Student: The target is a glutathione S-transferase family protein from Catenovulum sediminis. Its sequence is: MYKLYYQPGWSSMAPHFLLAEMGVEFQLKLVDVEAKEHKSPDFLKLNPTGRIPVLTDDSLALFESAAICLYVCDKEPKTHMMPEVGTVERAKCYQWLAYLNSTVQTEMDMLFYPNNHTTDATSAPAIAERQEQRLMAMFEILDNELAQQNYLQQNYLVGDKMTVCDCFLLMLVMWGHEEFKVSPLTMPNLSRFFKNIIQKQSVQAVCEVEQLDLNDYVV

The starting minibinder, 64 residues long, is: MLEQTVYSKDANRKVIFKYGSSAFKVTDENGKTSEITIKDFSPEDRAAFRDFRKAVKERLRQVA

Here is the predicted structure of the unmutated complex.
């Protein structure tokens, strides 16, 4: 039985979208961050970094949202949320998942928590401004990839079917809309991707639980 | 703490926002209570909820 330790609007959104789209049985555990439950001895046994998300599956405890997603995709291959191992499509999913998680999301952390990246609090606004410029260039790369997919009459980041990459892209696009001075949804192919994927019942159900009003994601 | 009561003039009701809940209690002008979800929000409910979510996000970032 999957149990996802989550926080509304945080990195747990990606595995949450994935589990919901797969239609597999899972439980949610809201972590009380205000009470510092994520720093408690019991939580640190599950994730020594004290961060969200965590997935438990019987005796397994797994952290890192990308690792959680890969674990679930490989355990539930009949859902086709990841191409078969050894295919070109699988390799492209590794490429884009790594880009979304290790490049884009990491740069967003610097935008969200600029004080964590300087010993001088007066530098934080300049860090945030620079990070947003870099992030807009990163979203242009994603928009261009979606333009190529649209030329092939494909609606997702890799191949002709939704994958785990689209769960991460959706999360990051929503964060960018909320946090950037200029929304990634001003980019035409990201806008088309978003308008299409929010029609899925799985996405709507996750947003209801996560207290995300899809009416706020317009430009 | 992670809860806020607001009054929405356009829907003439009191709404209780609670972080981590998908349903919100409302009290109308006659004291009648019911529950709504985000899809039931009026424009003023939606605007107030956006402000509530932003405030919670900022608070939780400071304790994370």

Where is the site?

Tutor: It spans mostly loops and helices, including the target's Gln7 to Trp10, Val33, Glu34, Phe112, Tyr113, Glu178, Glu179 and the stretch from Glu208 to Asp216. All structures and binding outcomes here are computed predictions, not measurements.

Student: The first trial is K18R, in the binder's second strand. Is binding increased, decreased or unchanged?

Tutor: Unchanged, as predicted. Either residue hydrogen-bonds to the target's Gln211 through backbone, which probably makes the side-chain swap unimportant. Lys18 stays.

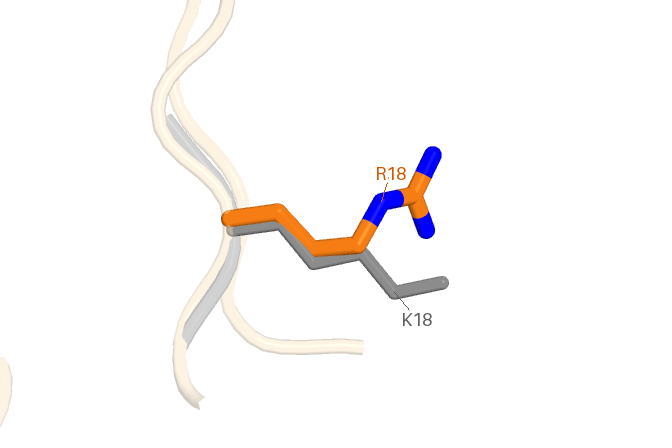
K18R has no target residue near enough to draw; close-ups show old side chains gray, new ones orange and target residues blue. Dashes in these pictures mark polar contacts in a single prediction; the discussion ignores those that don't recur across predictions.

Student: Rank the helix mutations R59M and R61F together against the parent sequence, our best so far.

Tutor: The parent sequence is predicted to bind far more strongly. Its Arg59 forms a salt bridge with the target's Glu34, while Arg61 pairs with Glu179 and rests against Phe112 and Tyr113. The variant cannot be placed reliably, perhaps because hydrophobic side chains cannot replace those charges.

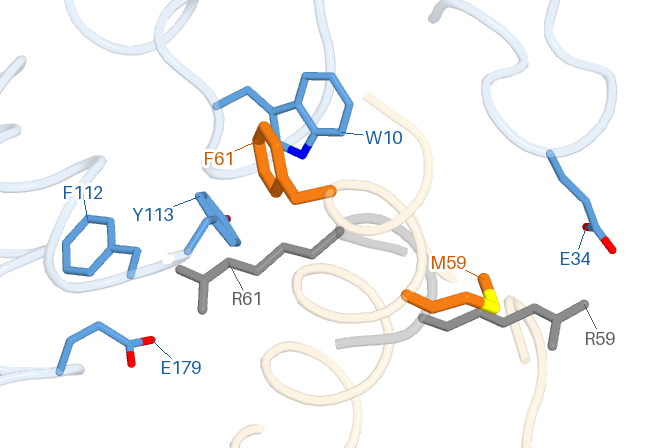
R59M and R61F with target residues Trp10, Glu34, Phe112, Tyr113 and Glu179.

Student: With Y19H, in a loop, is binding tightened or loosened?

Tutor: Tightened, by the prediction, so His19 joins the parent sequence. Like tyrosine, it hydrogen-bonds to the target's Gln7 and lies against Pro8, but it also bonds to Gln211. A smaller ring with two nitrogens may fit better between these amides. The binder's Arg53 also settles against Gln211, and its Leu60 against Gln7.

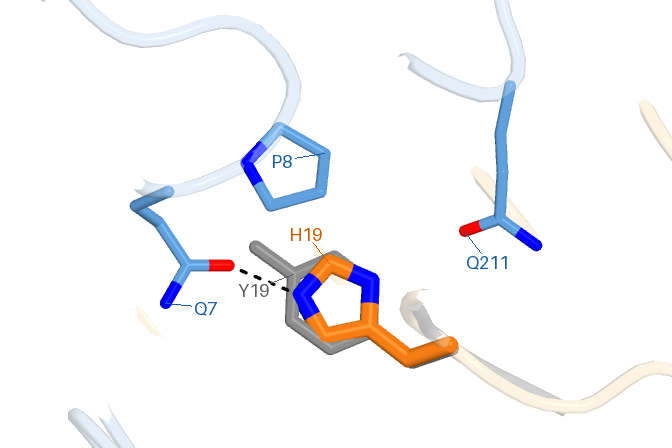
Y19H with target residues Gln7, Pro8 and Gln211.

Student: Suppose V63A were present, at the helix's end. Would the binder be poorer?

Tutor: No, it is expected to be about as good. Valine's contact with the target's Val33 gives way to a backbone hydrogen bond with Lys36, possibly an even trade. Val63 stays.

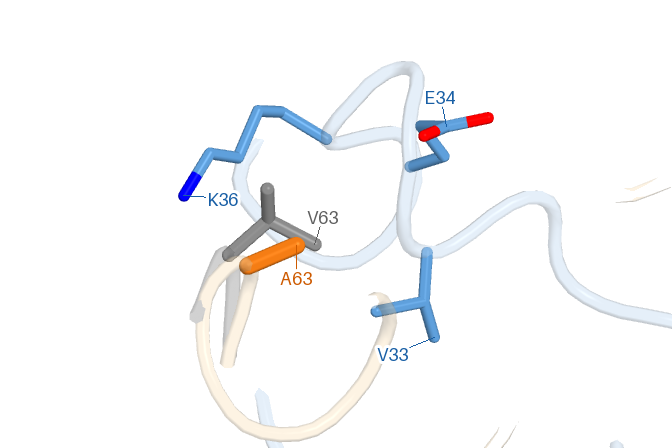
V63A with target residues Val33, Glu34 and Lys36.

Student: Does F49S, in the helix, make a better or worse binder?

Tutor: A worse one, in the prediction. Phe49 lies against the target's Gln211, whereas serine makes no lasting contact. The binder's His19 and Arg53 also lose contacts with Gln211, although Phe24 gains one. The large ring plausibly helps organize this patch.

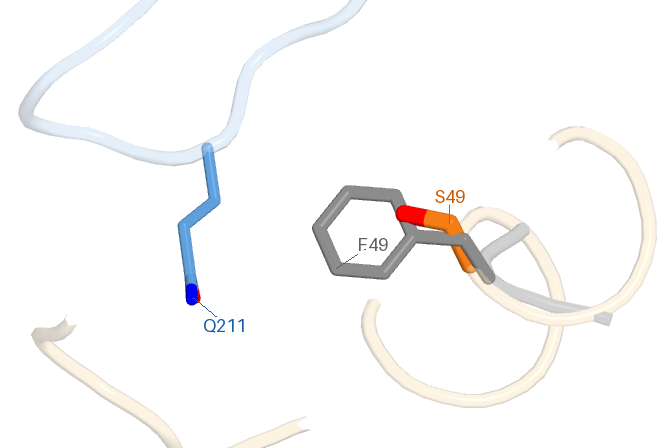
F49S with target residue Gln211.

Student: How would you classify the effect of the loop mutation G20A with F49L?

Tutor: Predicted binding decreases. Ala20 keeps the backbone bond to the target's Gln211 and adds packing with Pro8 and Leu30, but Leu49 only grazes Gln211, and His19 loses its bond there. Given F49S, I suspect the missing ring, though neither mutation is isolated.

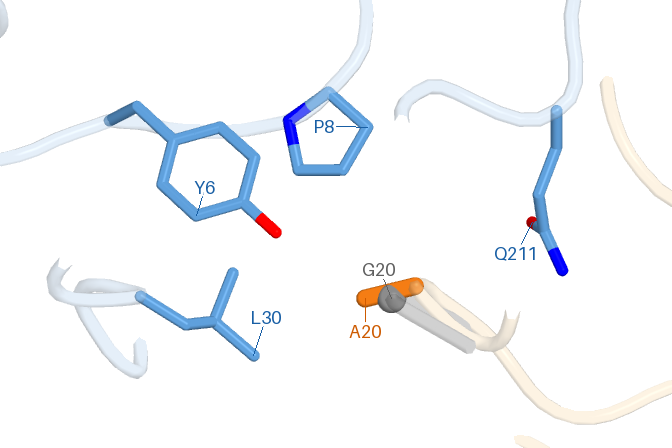
G20A with target residues Tyr6, Pro8, Leu30 and Gln211.

Student: Which binds more strongly, the parent sequence or F24E with R46Q?

Tutor: The parent sequence, by a wide predicted margin. Its Arg46, in the helix, forms a salt bridge with the target's Asp213 and touches Asn215, while Phe24, in the third strand, skims Gln211. The variant has no dependable placement. Removing a positive charge and adding a negative one probably suits this acidic surface badly.

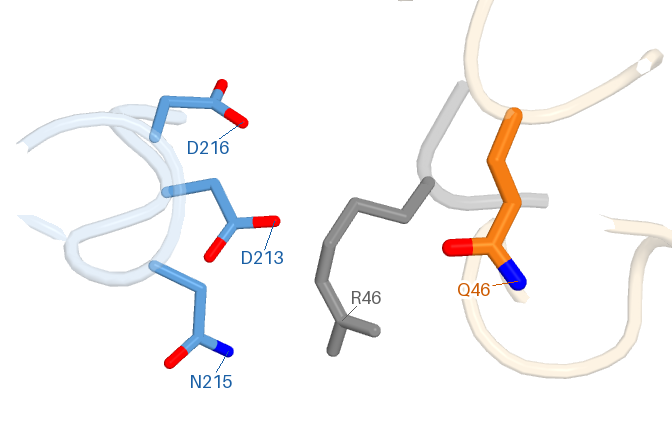
R46Q with target residues Asp213, Asn215 and Asp216.

Student: Do R46I and R61Q together tighten or loosen binding?

Tutor: They loosen it greatly in the prediction, leaving the binder's position uncertain. Neutral side chains cannot reproduce the salt bridges to the target's Asp213 and Glu179, which may secure opposite ends of the helix.

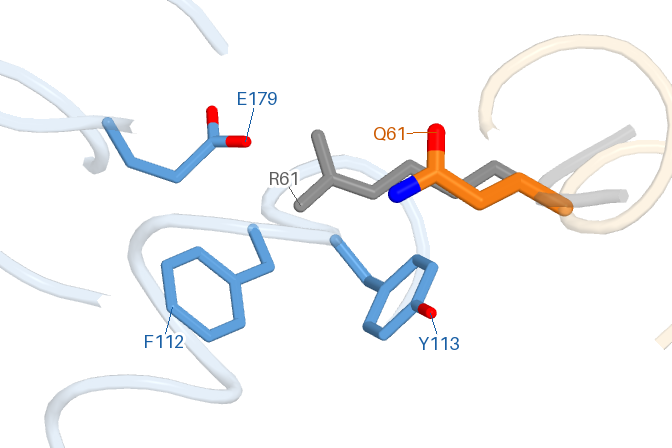
R61Q with target residues Phe112, Tyr113 and Glu179.

Student: Suppose F24L and the loop mutation F41Y were present. Would the binder be poorer?

Tutor: Yes, it is predicted to be poorer. Leu24, like phenylalanine, hardly reaches the target's Gln211, and Tyr41 loses Phe41's faint contact with Asp213. His19's bond to Gln211 also goes, but these small changes do not clearly explain the result.

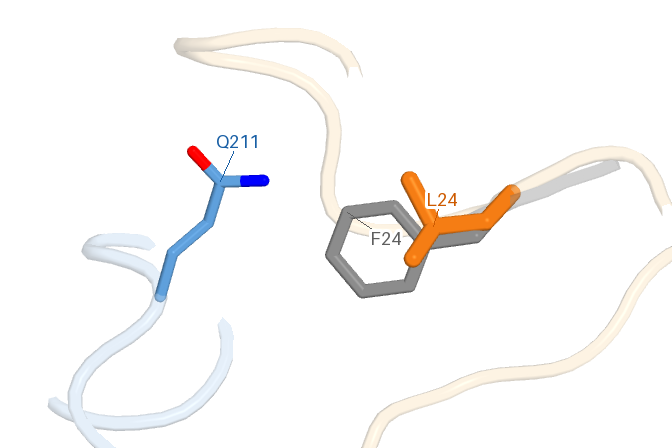
F24L with target residue Gln211.

Student: Is the binder better or worse with T37L, in a loop?

Tutor: Neither; computed binding stays comparable. Both residues merely brush the target's Glu208, so the added hydrophobic bulk seems to find no use. Thr37 stays.

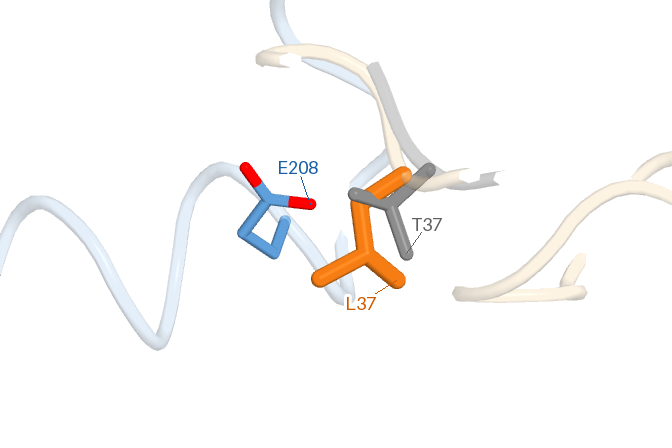
T37L with target residue Glu208.

Student: Classify F49I with R53Q, both in the helix.

Tutor: Predicted binding is sharply decreased. Phe49 and Arg53 both press against the target's Gln211 in the parent sequence, and no convincing complex emerges without them. The shorter replacements may fail to cover that glutamine, and a positive charge is lost too.

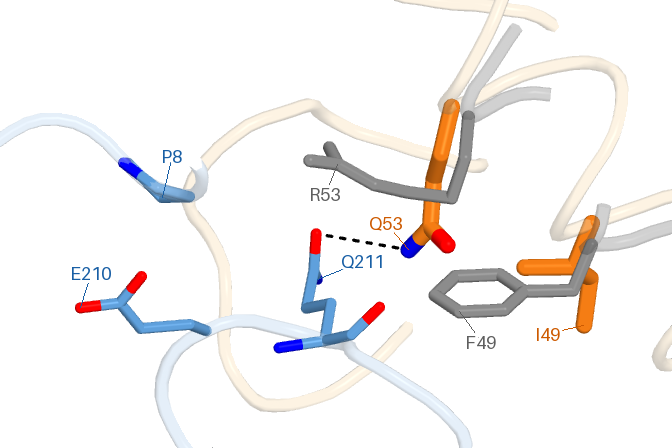
F49I and R53Q with target residues Pro8, Glu210 and Gln211.

Student: How does K57R, further along the helix, rank against the parent sequence?

Tutor: They look equivalent in the prediction. Both residues form salt bridges with the target's Glu178 and Glu179, so charge appears to matter more than arginine's extra packing against Glu179. Lys57 stays.

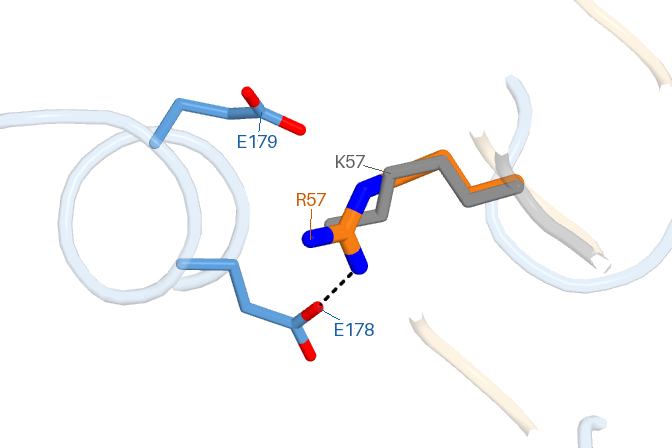
K57R with target residues Glu178 and Glu179.

Student: With H19T and S21D, in the same loop, is binding tightened or loosened?

Tutor: Much loosened, by the prediction, with no trustworthy arrangement to inspect. Threonine may be too short for His19's bonds to the target's Gln7 and Gln211. Ser21 has a backbone bond to Gln211, and aspartate there would bring negative charge toward an acidic stretch.

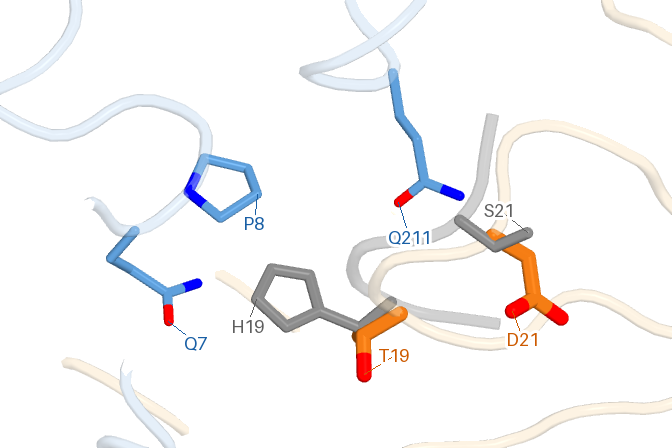
H19T and S21D with target residues Gln7, Pro8 and Gln211.

Student: Would V63I make the binder poorer?

Tutor: No, modelled binding is about as good as before. Isoleucine keeps the contact with the target's Val33 and also reaches Glu34 and Lys36. Together with V63A, this suggests a tolerant position, and Val63 stays.

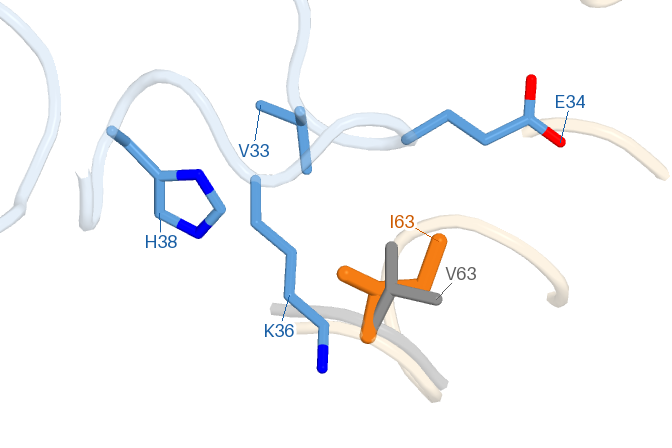
V63I with target residues Val33, Glu34, Lys36 and His38.

Student: Assess H19M with R46K: a better or worse binder?

Tutor: Far worse in the prediction, with no reliable placement. Methionine lacks histidine's hydrogen-bonding nitrogens. Lysine keeps the charge but may not meet the target's Asp213 and Asn215 as arginine does. Either mutation could be responsible.

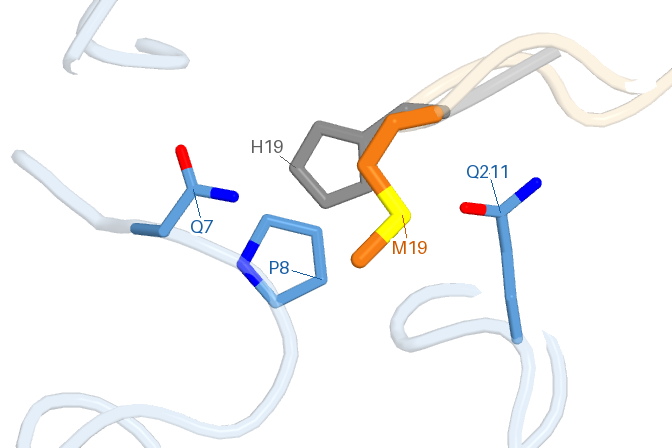
H19M with target residues Gln7, Pro8 and Gln211.

Student: Is binding increased, decreased or unchanged by F49G with K57I?

Tutor: Greatly decreased, as computed, and the bound position is unresolved. Glycine has no side chain to cover the target's Gln211 and tends to destabilize helices, while isoleucine cannot pair with Glu178 and Glu179. Both losses may contribute.

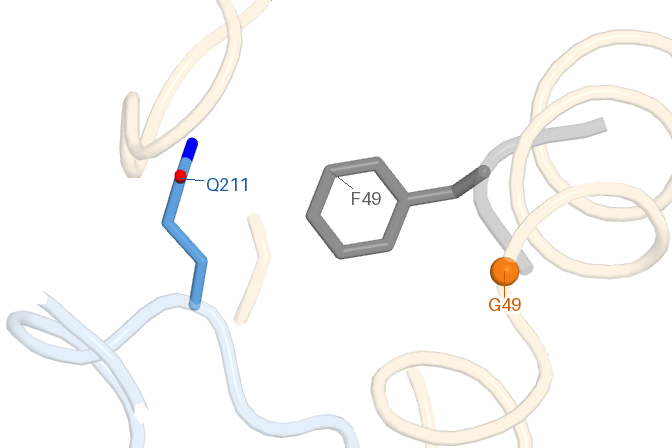
F49G, laid onto the parent sequence's pose, with target residue Gln211.

Student: Rank F24Y with T37K against the parent sequence.

Tutor: The variant is predicted to be stronger, and both mutations are kept. Tyr24 turns a marginal contact with the target's Gln211 into a hydrogen bond, presumably through its hydroxyl. Lys37 lies against Glu208, which threonine scarcely reaches, and its charge may suit that acid. The binder's Ile38 gains packing and a backbone bond with Glu208, and its Ser22 meets Val209. His19's bond to Gln211 and Leu60's contact with Gln7 disappear, so neither seems essential. The credit cannot be divided between the mutations.

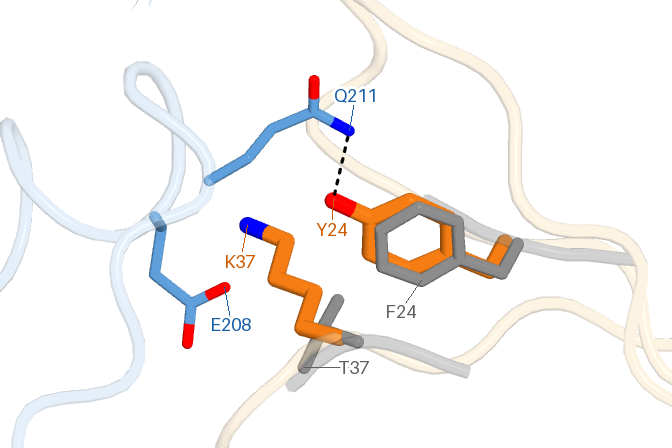
F24Y and T37K with target residues Glu208 and Gln211.

Student: Which design is best overall?

Tutor: The one carrying Y19H, F24Y and T37K. Its interface is confidently modelled, and it is predicted to bind far better than the start: MLEQTVYSKDANRKVIFKHGSSAYKVTDENGKTSEIKIKDFSPEDRAAFRDFRKAVKERLRQVA

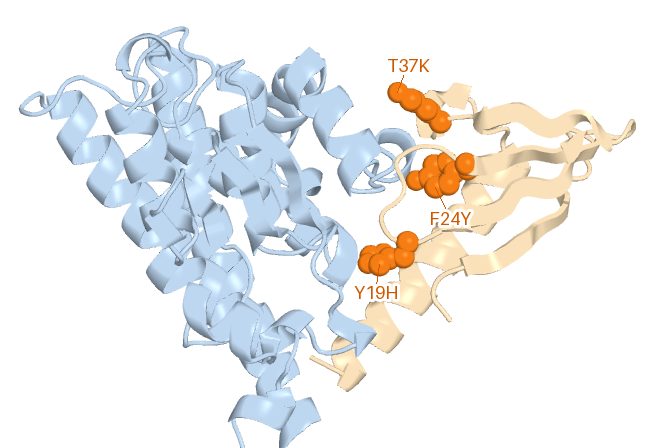
The final complex, with the target pale blue, the binder pale orange and the Y19H, F24Y and T37K side chains as orange spheres.

Student: What does this target want from a binder?

Tutor: The predictions favor surrounding the target's Gln211 with backbone bonds from binder positions 18, 20 and 21, the ring of Phe49 and the long side chain of Arg53. They prefer histidine at 19, beside the target's Gln7 and Pro8, and a hydrogen-bonding tyrosine at 24 together with lysine at 37.

They also favor a positively charged helix facing the target's acids: Arg46 with Asp213, Arg50 with Asp216, lysine or arginine at 57 with Glu178 and Glu179, Arg59 with Glu34, and Arg61 with Glu179. Binder positions 18 and 63 tolerate the conservative swaps tried. The predictions argue against shrinking Phe49 and, on the evidence of paired mutations only, against neutralizing the helix's charges, putting threonine or methionine at 19, or adding acids at 21 or 24.